# Reading a nanobody interface on a DNA polymerase beta domain protein, one substitution at a time

## How the starting design sits

The target is a bacterial DNA polymerase beta domain protein, and the sequence shown may be only one domain of it. The binder is a nanobody, a single antibody domain that reaches its target mostly through three loops, CDR1, CDR2 and CDR3. Both chains are numbered sequentially from their first residue, so the nanobody numbers do not follow an antibody scheme.

Target sequence: MTPSIESDPILRAFLERIASVRPLIKRIVLFGSRARGTHRSDSDYDVLLVVSRKDDALLDVLYDAVMDVLLEHGRLVSLKVFPEREFSRLQSLRSPFMEHVNREGVLIG

Starting nanobody: QVQLVESGGGLVQAGGSLRLSCAASGFTFRLLARYWYRQAPGKEREWVAAIRLSTDDSRYADSVKGRFTISRDNAKNTVYLQMNSLKPEDTAVYYCNVLYRDSDNELELYWGQGTQVTVSA

All the structures and effects described here come from computer prediction, not from measurement, and real binding may turn out differently.

In the starting model, the nanobody covers a surface that is greasy in the middle and charged around it. The greasy part comes from target residues such as Val66, Met67, Leu70, Leu71 and Leu76. The acidic part includes Asp56, Asp60, Asp64 and Asp68, while Lys54 and Lys80 offer positive charge near CDR3.

The binder answers both characters. From CDR1, Tyr35 rests against the target's Leu70. From CDR2, Arg52 forms salt bridges with Asp64 and Asp68 and also lies along Met67, while Ala50 and Arg59 touch Leu71. From CDR3, Arg101 pairs with Asp60, Glu106 pairs with Lys80, Leu107 sits against Tyr63 and Val66, and Leu109 meets Leu76. The framework helps too: Glu44 hydrogen-bonds to the target's Ser41, although its negative charge lies close to that of Asp42.

## The rim of CDR2 and the greasy side of CDR3

The first mutant carries S58A, in CDR2. Its affinity for the target is predicted to be higher than that of the parent sequence, so Ala58 is carried forward. Neither the old serine nor the new alanine makes a lasting contact with the target. The contacts therefore do not explain the gain, and it would be a mistake to read it as a new interaction. What the substitution does show is that a polar hydroxyl is not needed here.

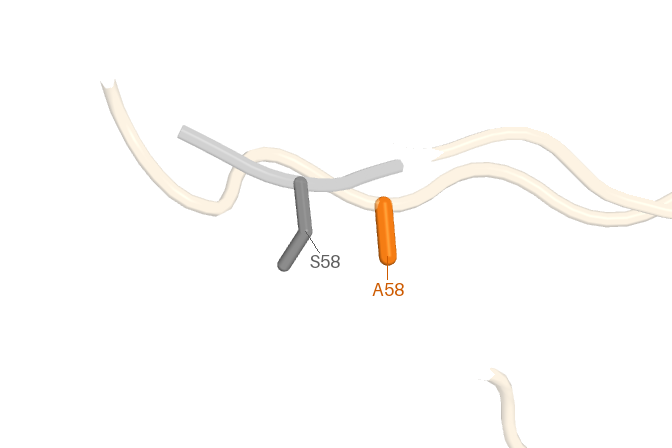
S58A, with the old side chain in gray and the new one in orange; target residues would be blue, but none is close enough to be drawn. Here and below, any dashes link polar atoms that lie close in one sampled model; the text goes by what most predictions agree on, which may be fewer bonds.

The next substitution is L109V, near the end of CDR3. If it is introduced into the parent sequence, the predicted verdict for binding is a large improvement, and Val109 is kept. The parent's Leu109 rests against the target's Leu76, whereas the shorter valine only grazes it. Less contact accompanies a better prediction, so contact alone cannot be the explanation. One possible inference is that a smaller greasy side chain fits this spot with less crowding.

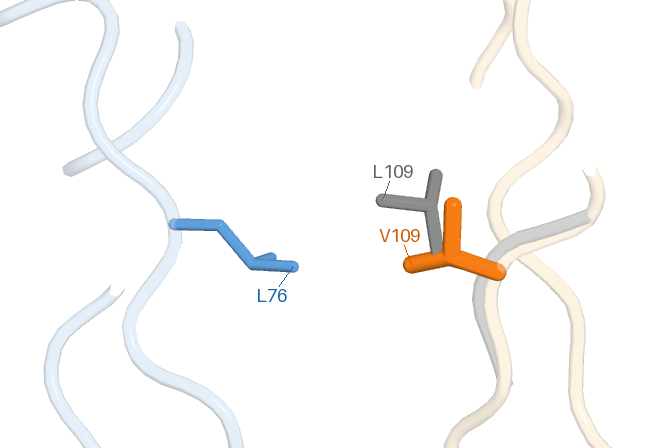
L109V in close-up, with the target's Leu76.

L99F also falls in CDR3. On the matter of this substitution, predicted binding suffers badly, and the parent sequence keeps Leu99. That leucine lightly touches a cluster of target side chains: Val66, Met67, Leu70 and Leu76. Phenylalanine is just as greasy but larger, and its contact is concentrated on Val66. A plausible reading is that the bulky ring is a poorer match for this pocket than the leucine it replaces.

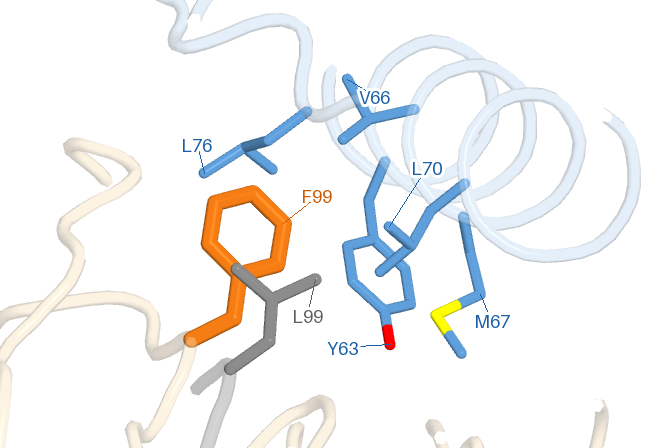
L99F in close-up, with the target's Tyr63, Val66, Met67, Leu70 and Leu76.

## Charged side chains and the tip of CDR3

Now two substitutions arrive together: D57E in CDR2 and E106D in CDR3. The double mutant's affinity for the target is estimated to be higher than that of the parent sequence, and both changes are carried forward. Each keeps its negative charge and alters only the side chain's length. Residue 57 rests against the target's Leu71 before and after. In the current parent, Glu106 pairs with Lys54 rather than Lys80, and Asp106 preserves that salt bridge. Elsewhere, the binder's Arg101 gains a salt bridge with Asp56, and Glu44 comes into contact with Asp42. The added charge pairing at Arg101 may contribute to the gain, but the pair was tested together, so neither substitution can claim the credit.

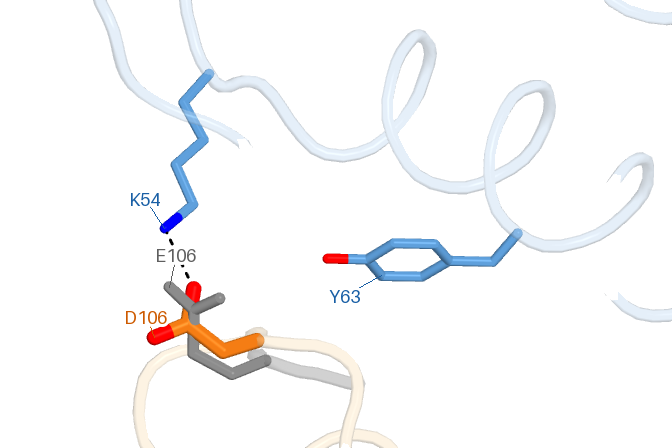
E106D in close-up, with the target's Lys54 and Tyr63.

The next mutant combines D104L and L107Q, both in CDR3. If the two are introduced together, the predicted verdict is impairment, and the parent sequence stands. Residue 104 lightly touches the target's Lys54 with either side chain. At 107, the backbone hydrogen bond to Tyr63 survives, and so does contact with that tyrosine's side chain. Glutamine also hydrogen-bonds to the backbone of Val77, but contact with Val66 disappears, as does the distant salt bridge between Arg101 and Asp56. Replacing a greasy side chain with a polar one beside Val66 may be costly, though this mutant alone cannot separate the two changes.

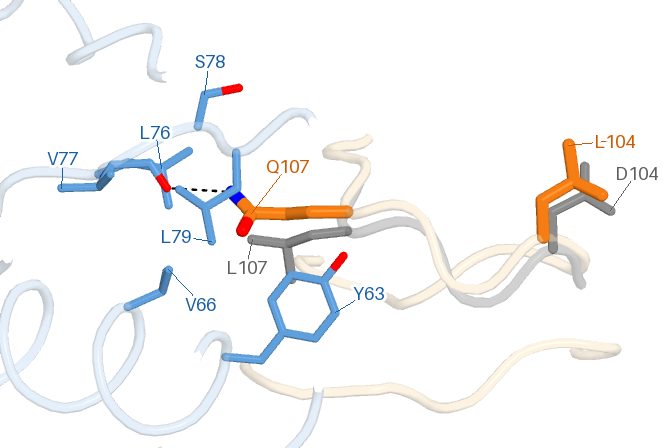
L107Q and D104L in close-up, with the target's Tyr63, Val66, Leu76, Val77, Ser78 and Leu79.

## Two arginines and the neighboring CDR3 tip

R59P changes the end of CDR2. On the matter of this substitution, predicted binding suffers, and Arg59 stays in the parent sequence. Both arginine and proline rest against the target's Leu71, so the listed contacts show no clear loss. Proline does, however, remove a positive charge from a binder facing a largely acidic surface, and that may be part of the cost.

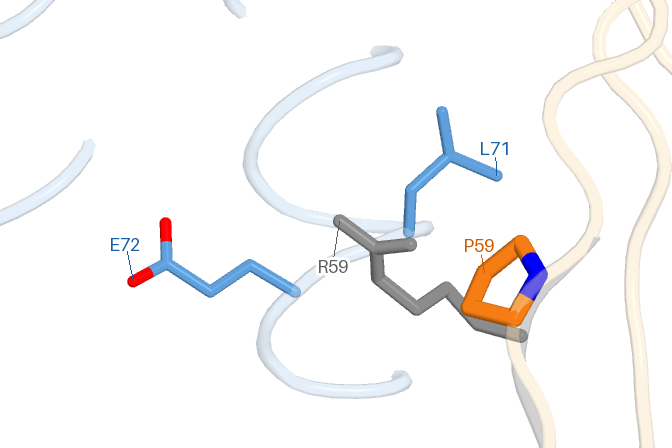
R59P in close-up, with the target's Leu71 and Glu72.

R101S tests the other arginine, in CDR3. The mutant's affinity for the target is estimated to be lower than that of the parent sequence, so Arg101 is retained. The arginine forms salt bridges with Asp56 and Asp60 and lies against Tyr63. Serine still reaches Tyr63 and hydrogen-bonds to it, but it has no charge with which to pair with the aspartates. Nearby, Asp106 also loses its salt bridge with Lys54, while Leu99 gains contact with Leu76. The likeliest reason for the poorer prediction is the lost charge pairing, which a small neutral side chain cannot replace.

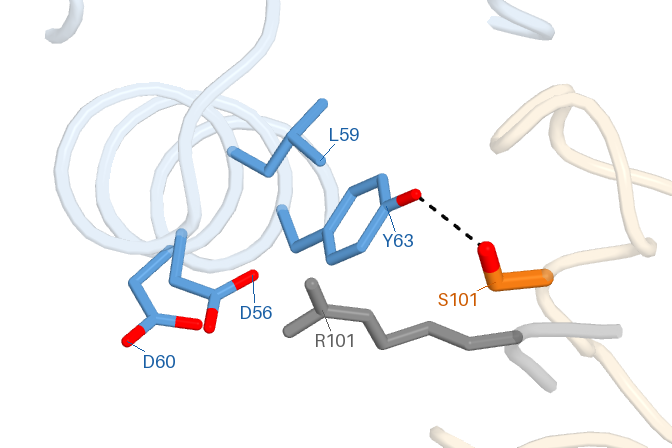
R101S in close-up, with the target's Asp56, Leu59, Asp60 and Tyr63.

D104L now appears by itself. If it is introduced, the predicted verdict for binding is essentially no change, and the parent sequence keeps Asp104. Aspartate and leucine both make only slight contact with the target's Lys54, which fits a position that matters little. This single mutant also clarifies the earlier pair: since D104L alone has little predicted effect, L107Q is the more likely source of that impairment, although an effect of the combination cannot be excluded.

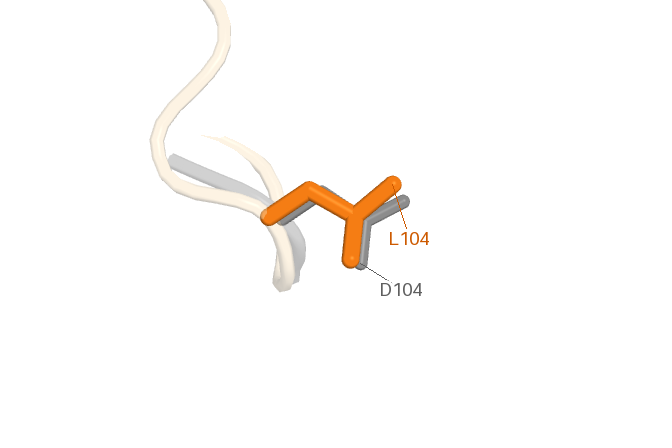
D104L in close-up; no target residue is close enough to be drawn.

## Arg52 and the CDR1 side

R52Y replaces a charged CDR2 residue with an aromatic one. On the matter of this substitution, predicted binding suffers severely, and Arg52 remains. In the parent sequence, this arginine does two jobs at once: it forms salt bridges with the target's Asp64 and Asp68, and it lies along Met67 and Leu71. Tyrosine keeps only the contact with Met67. It can be greasy and polar, but it cannot supply the positive charge, and this probably accounts for much of the loss. Leu107 also gives up its backbone hydrogen bond to Tyr63.

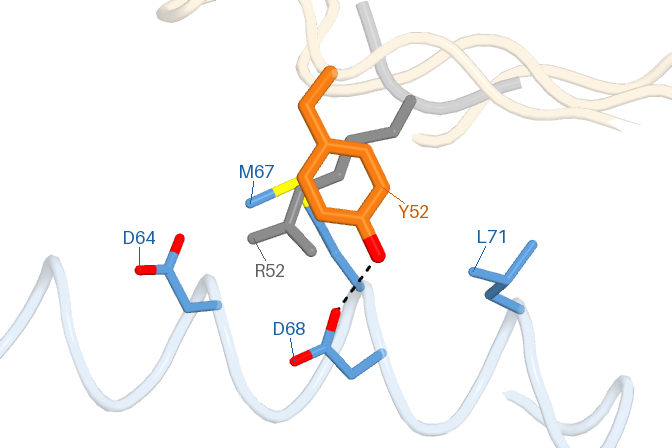
R52Y in close-up, with the target's Asp64, Met67, Asp68 and Leu71.

In CDR1, the substitution is Y35L. The mutant's affinity for the target is estimated to be lower than that of the parent sequence, and Tyr35 is kept. Both side chains rest against the target's Leu70, so simple greasy contact is preserved. Leucine lacks tyrosine's aromatic ring and hydroxyl, and the loss of that mixed character may matter. The framework changes as well: Glu44 loses its side-chain contacts with Ser41 and Asp42, and Arg45 loses its backbone hydrogen bond to Asp42. Arg59 gains hydrogen bonds to the backbones of Leu71 and Glu72, but these do not rescue the prediction.

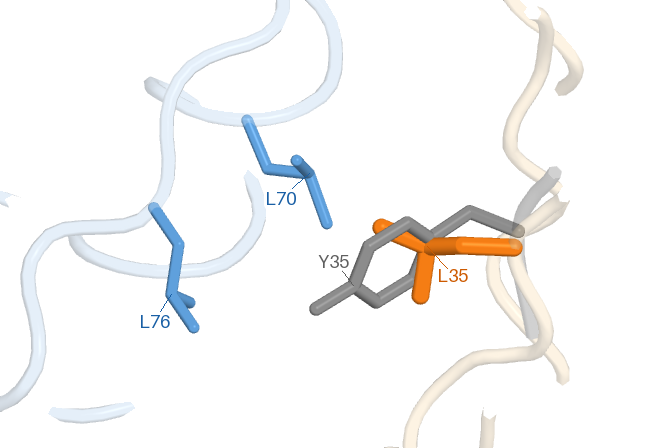
Y35L in close-up, with the target's Leu70 and Leu76.

The following mutant joins L31E in CDR1 to N105G in CDR3. If both are introduced, the predicted verdict is close to no change, and the parent sequence is left as it was. Residue 31 has no lasting target contact in either form. Asn105 hydrogen-bonds to Asp56 and touches Leu59; glycine, with no side chain to offer, loses both but keeps the backbone hydrogen bond to Tyr63. Arg101 picks up contact with Leu59. The side chain of Asn105 may therefore be dispensable, but a small effect from one substitution could be hiding an opposite effect from the other.

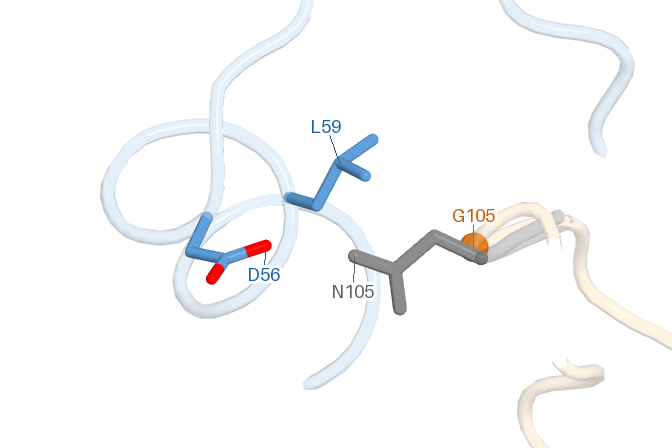
N105G in close-up, with the target's Asp56 and Leu59.

## Position 50, facing Leu71

A50W puts a large aromatic side chain in CDR2. On the matter of this substitution, predicted binding suffers severely, and Ala50 stays. Alanine makes only light contact with the target's Leu71, whereas tryptophan presses against both Met67 and Leu71. Yet the whole binder shifts on the target: Leu32 loses contact with Met67, and Glu44 loses its hydrogen bonds to Ser41. Trp47 meets Leu71 and Asp106 pairs with Lys80 in the new arrangement. The likely lesson is that the ring is too large for this close-packed position, despite the extra local contact.

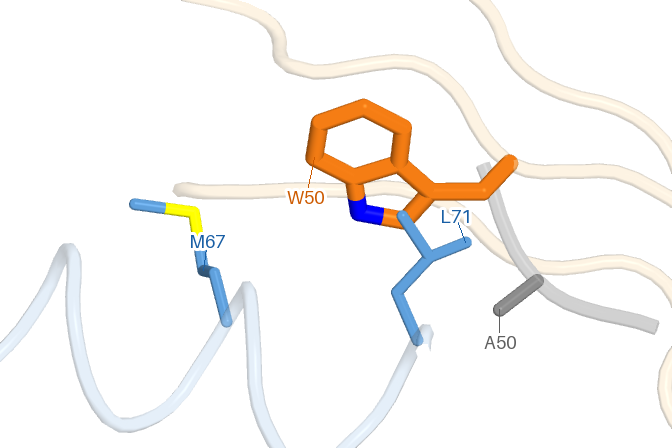
A50W in close-up, with the target's Met67 and Leu71.

Next come A50F and I51L together, side by side in CDR2. The double mutant's affinity for the target is estimated to be far lower than that of the parent sequence, which is retained. Phe50 gains firm contact with Leu71, while residue 51 goes from a light touch on Leu71 to no lasting contact. Again the binder moves, and Glu44 loses its hydrogen bonds and side-chain contact with Ser41. Bulk at position 50 is a reasonable suspect, but the contribution of I51L is not isolated.

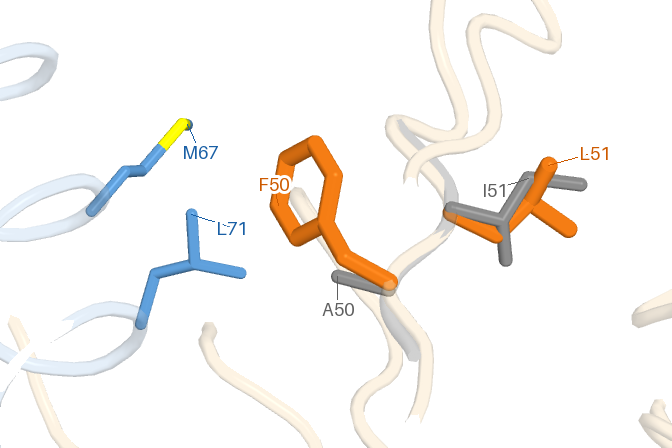
A50F and I51L in close-up, with the old binder laid onto the new pose and the target's Met67 and Leu71.

R52H returns to the arginine of CDR2. If it is introduced, the predicted verdict is severe impairment, so Arg52 is kept once more. Histidine preserves contact with both Met67 and Leu71, but the salt bridges with Asp64 and Asp68 vanish. Arg101 also loses its pairing with Asp56. Compared with R52Y, this mutant keeps more of the greasy contact and still fares very poorly, which strengthens the inference that arginine's charge is central here.

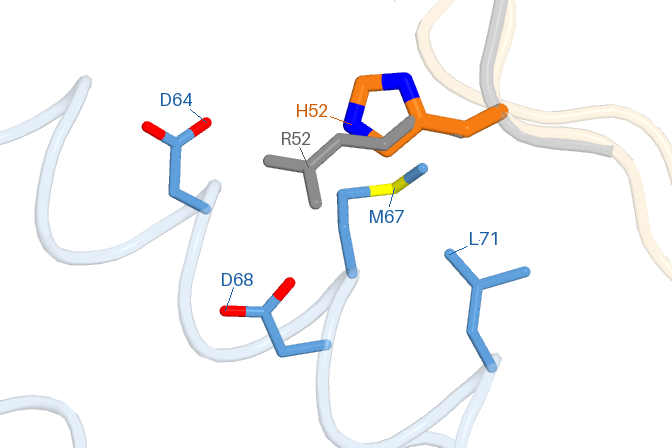
R52H in close-up, with the target's Asp64, Met67, Asp68 and Leu71.

A50L tries a greasy side chain without an aromatic ring. On the matter of this substitution, predicted binding suffers severely, and Ala50 remains in the parent sequence. Leucine gains contact with Leu70 and Leu71, and no shift of the whole binder is seen this time. Even so, the added contact does not help. Extra size itself is the simplest explanation, and it fits all the variants tried at this position.

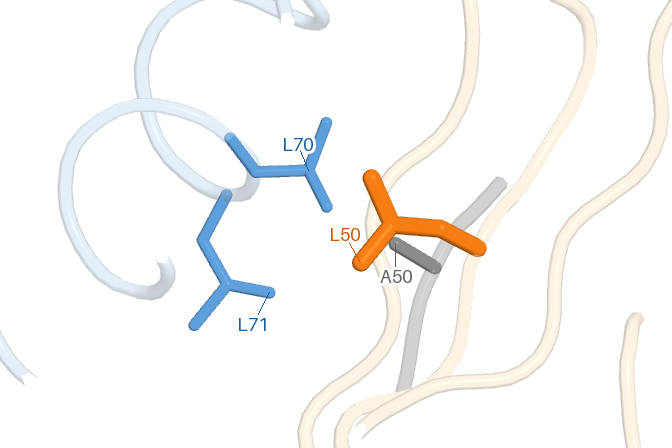
A50L in close-up, with the target's Leu70 and Leu71.

## The far end of CDR2 and the lysines near CDR3

This mutant carries R59Y in CDR2 and D106I in CDR3. Its affinity for the target is estimated to be far lower than that of the parent sequence, which therefore stands. Tyr59 still rests against Leu71, but Ile106 exchanges the salt bridge with Lys54 for greasy contact with Lys80. Hydrogen bonds made by Glu44, Asn105 and Leu107 also disappear. Losing charge at both positions is a plausible cause, though the pair does not reveal how the damage is divided.

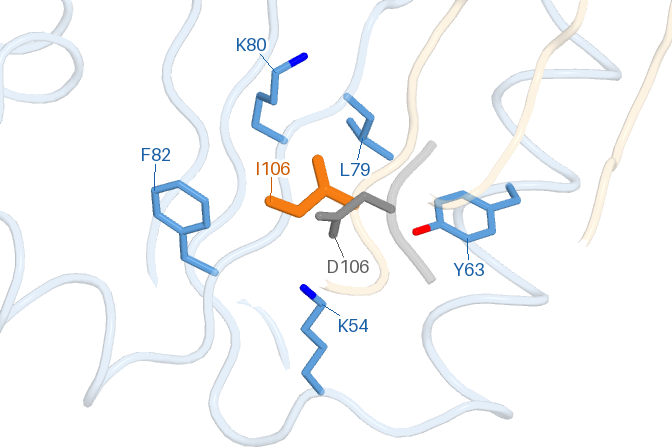
D106I in close-up, with the target's Lys54, Tyr63, Leu79, Lys80 and Phe82.

## The complete interface

The overall best design is the parent sequence as it now stands, carrying S58A, L109V, D57E and E106D. Its predicted affinity is far higher than that of the starting design.

Final nanobody: QVQLVESGGGLVQAGGSLRLSCAASGFTFRLLARYWYRQAPGKEREWVAAIRLSTDEARYADSVKGRFTISRDNAKNTVYLQMNSLKPEDTAVYYCNVLYRDSDNDLEVYWGQGTQVTVSA

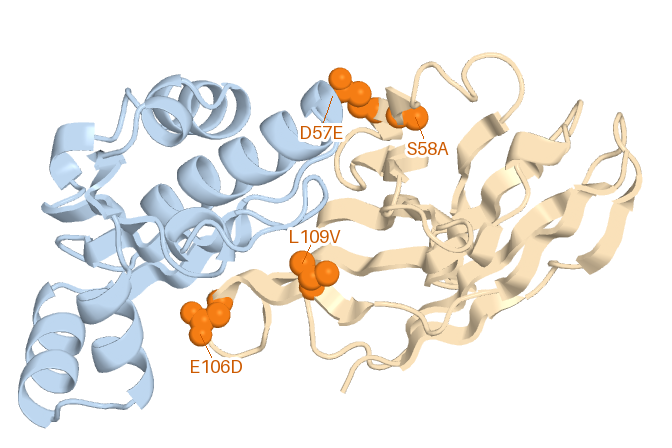
The whole final complex, with the target in pale blue, the binder in pale orange and the side chains that differ from the start as orange spheres.

## What this target wants from a binder

The predictions favor a binder that matches acidic patches with arginine and keeps its greasy contacts well sized. Arg52 is the clearest example: it reaches Asp64 and Asp68 while lying along Met67 and Leu71, and neither tyrosine nor histidine replaces it. Arg101 plays a similar role toward Asp56 and Asp60. Arg59 also appears worth keeping, although its contacts explain less.

Around the greasy surface, fit matters more than the amount of contact. Position 50 favors small alanine; larger side chains there are best avoided. Position 99 favors leucine over phenylalanine, and position 109 favors valine over leucine. Tyr35 is preferred to leucine, and a greasy residue at 107 looks wiser than glutamine, with the caution that glutamine was tested only in a pair.

Near Lys54, an acidic residue at 106 is a sensible choice, but the merits of aspartate over glutamate remain tied to D57E. Position 104 tolerates either aspartate or leucine, and position 58 favors alanine for reasons the contacts do not reveal. The broad lesson is to protect the charge pairs first, then judge each greasy side chain by how well it fits, not by how much it touches.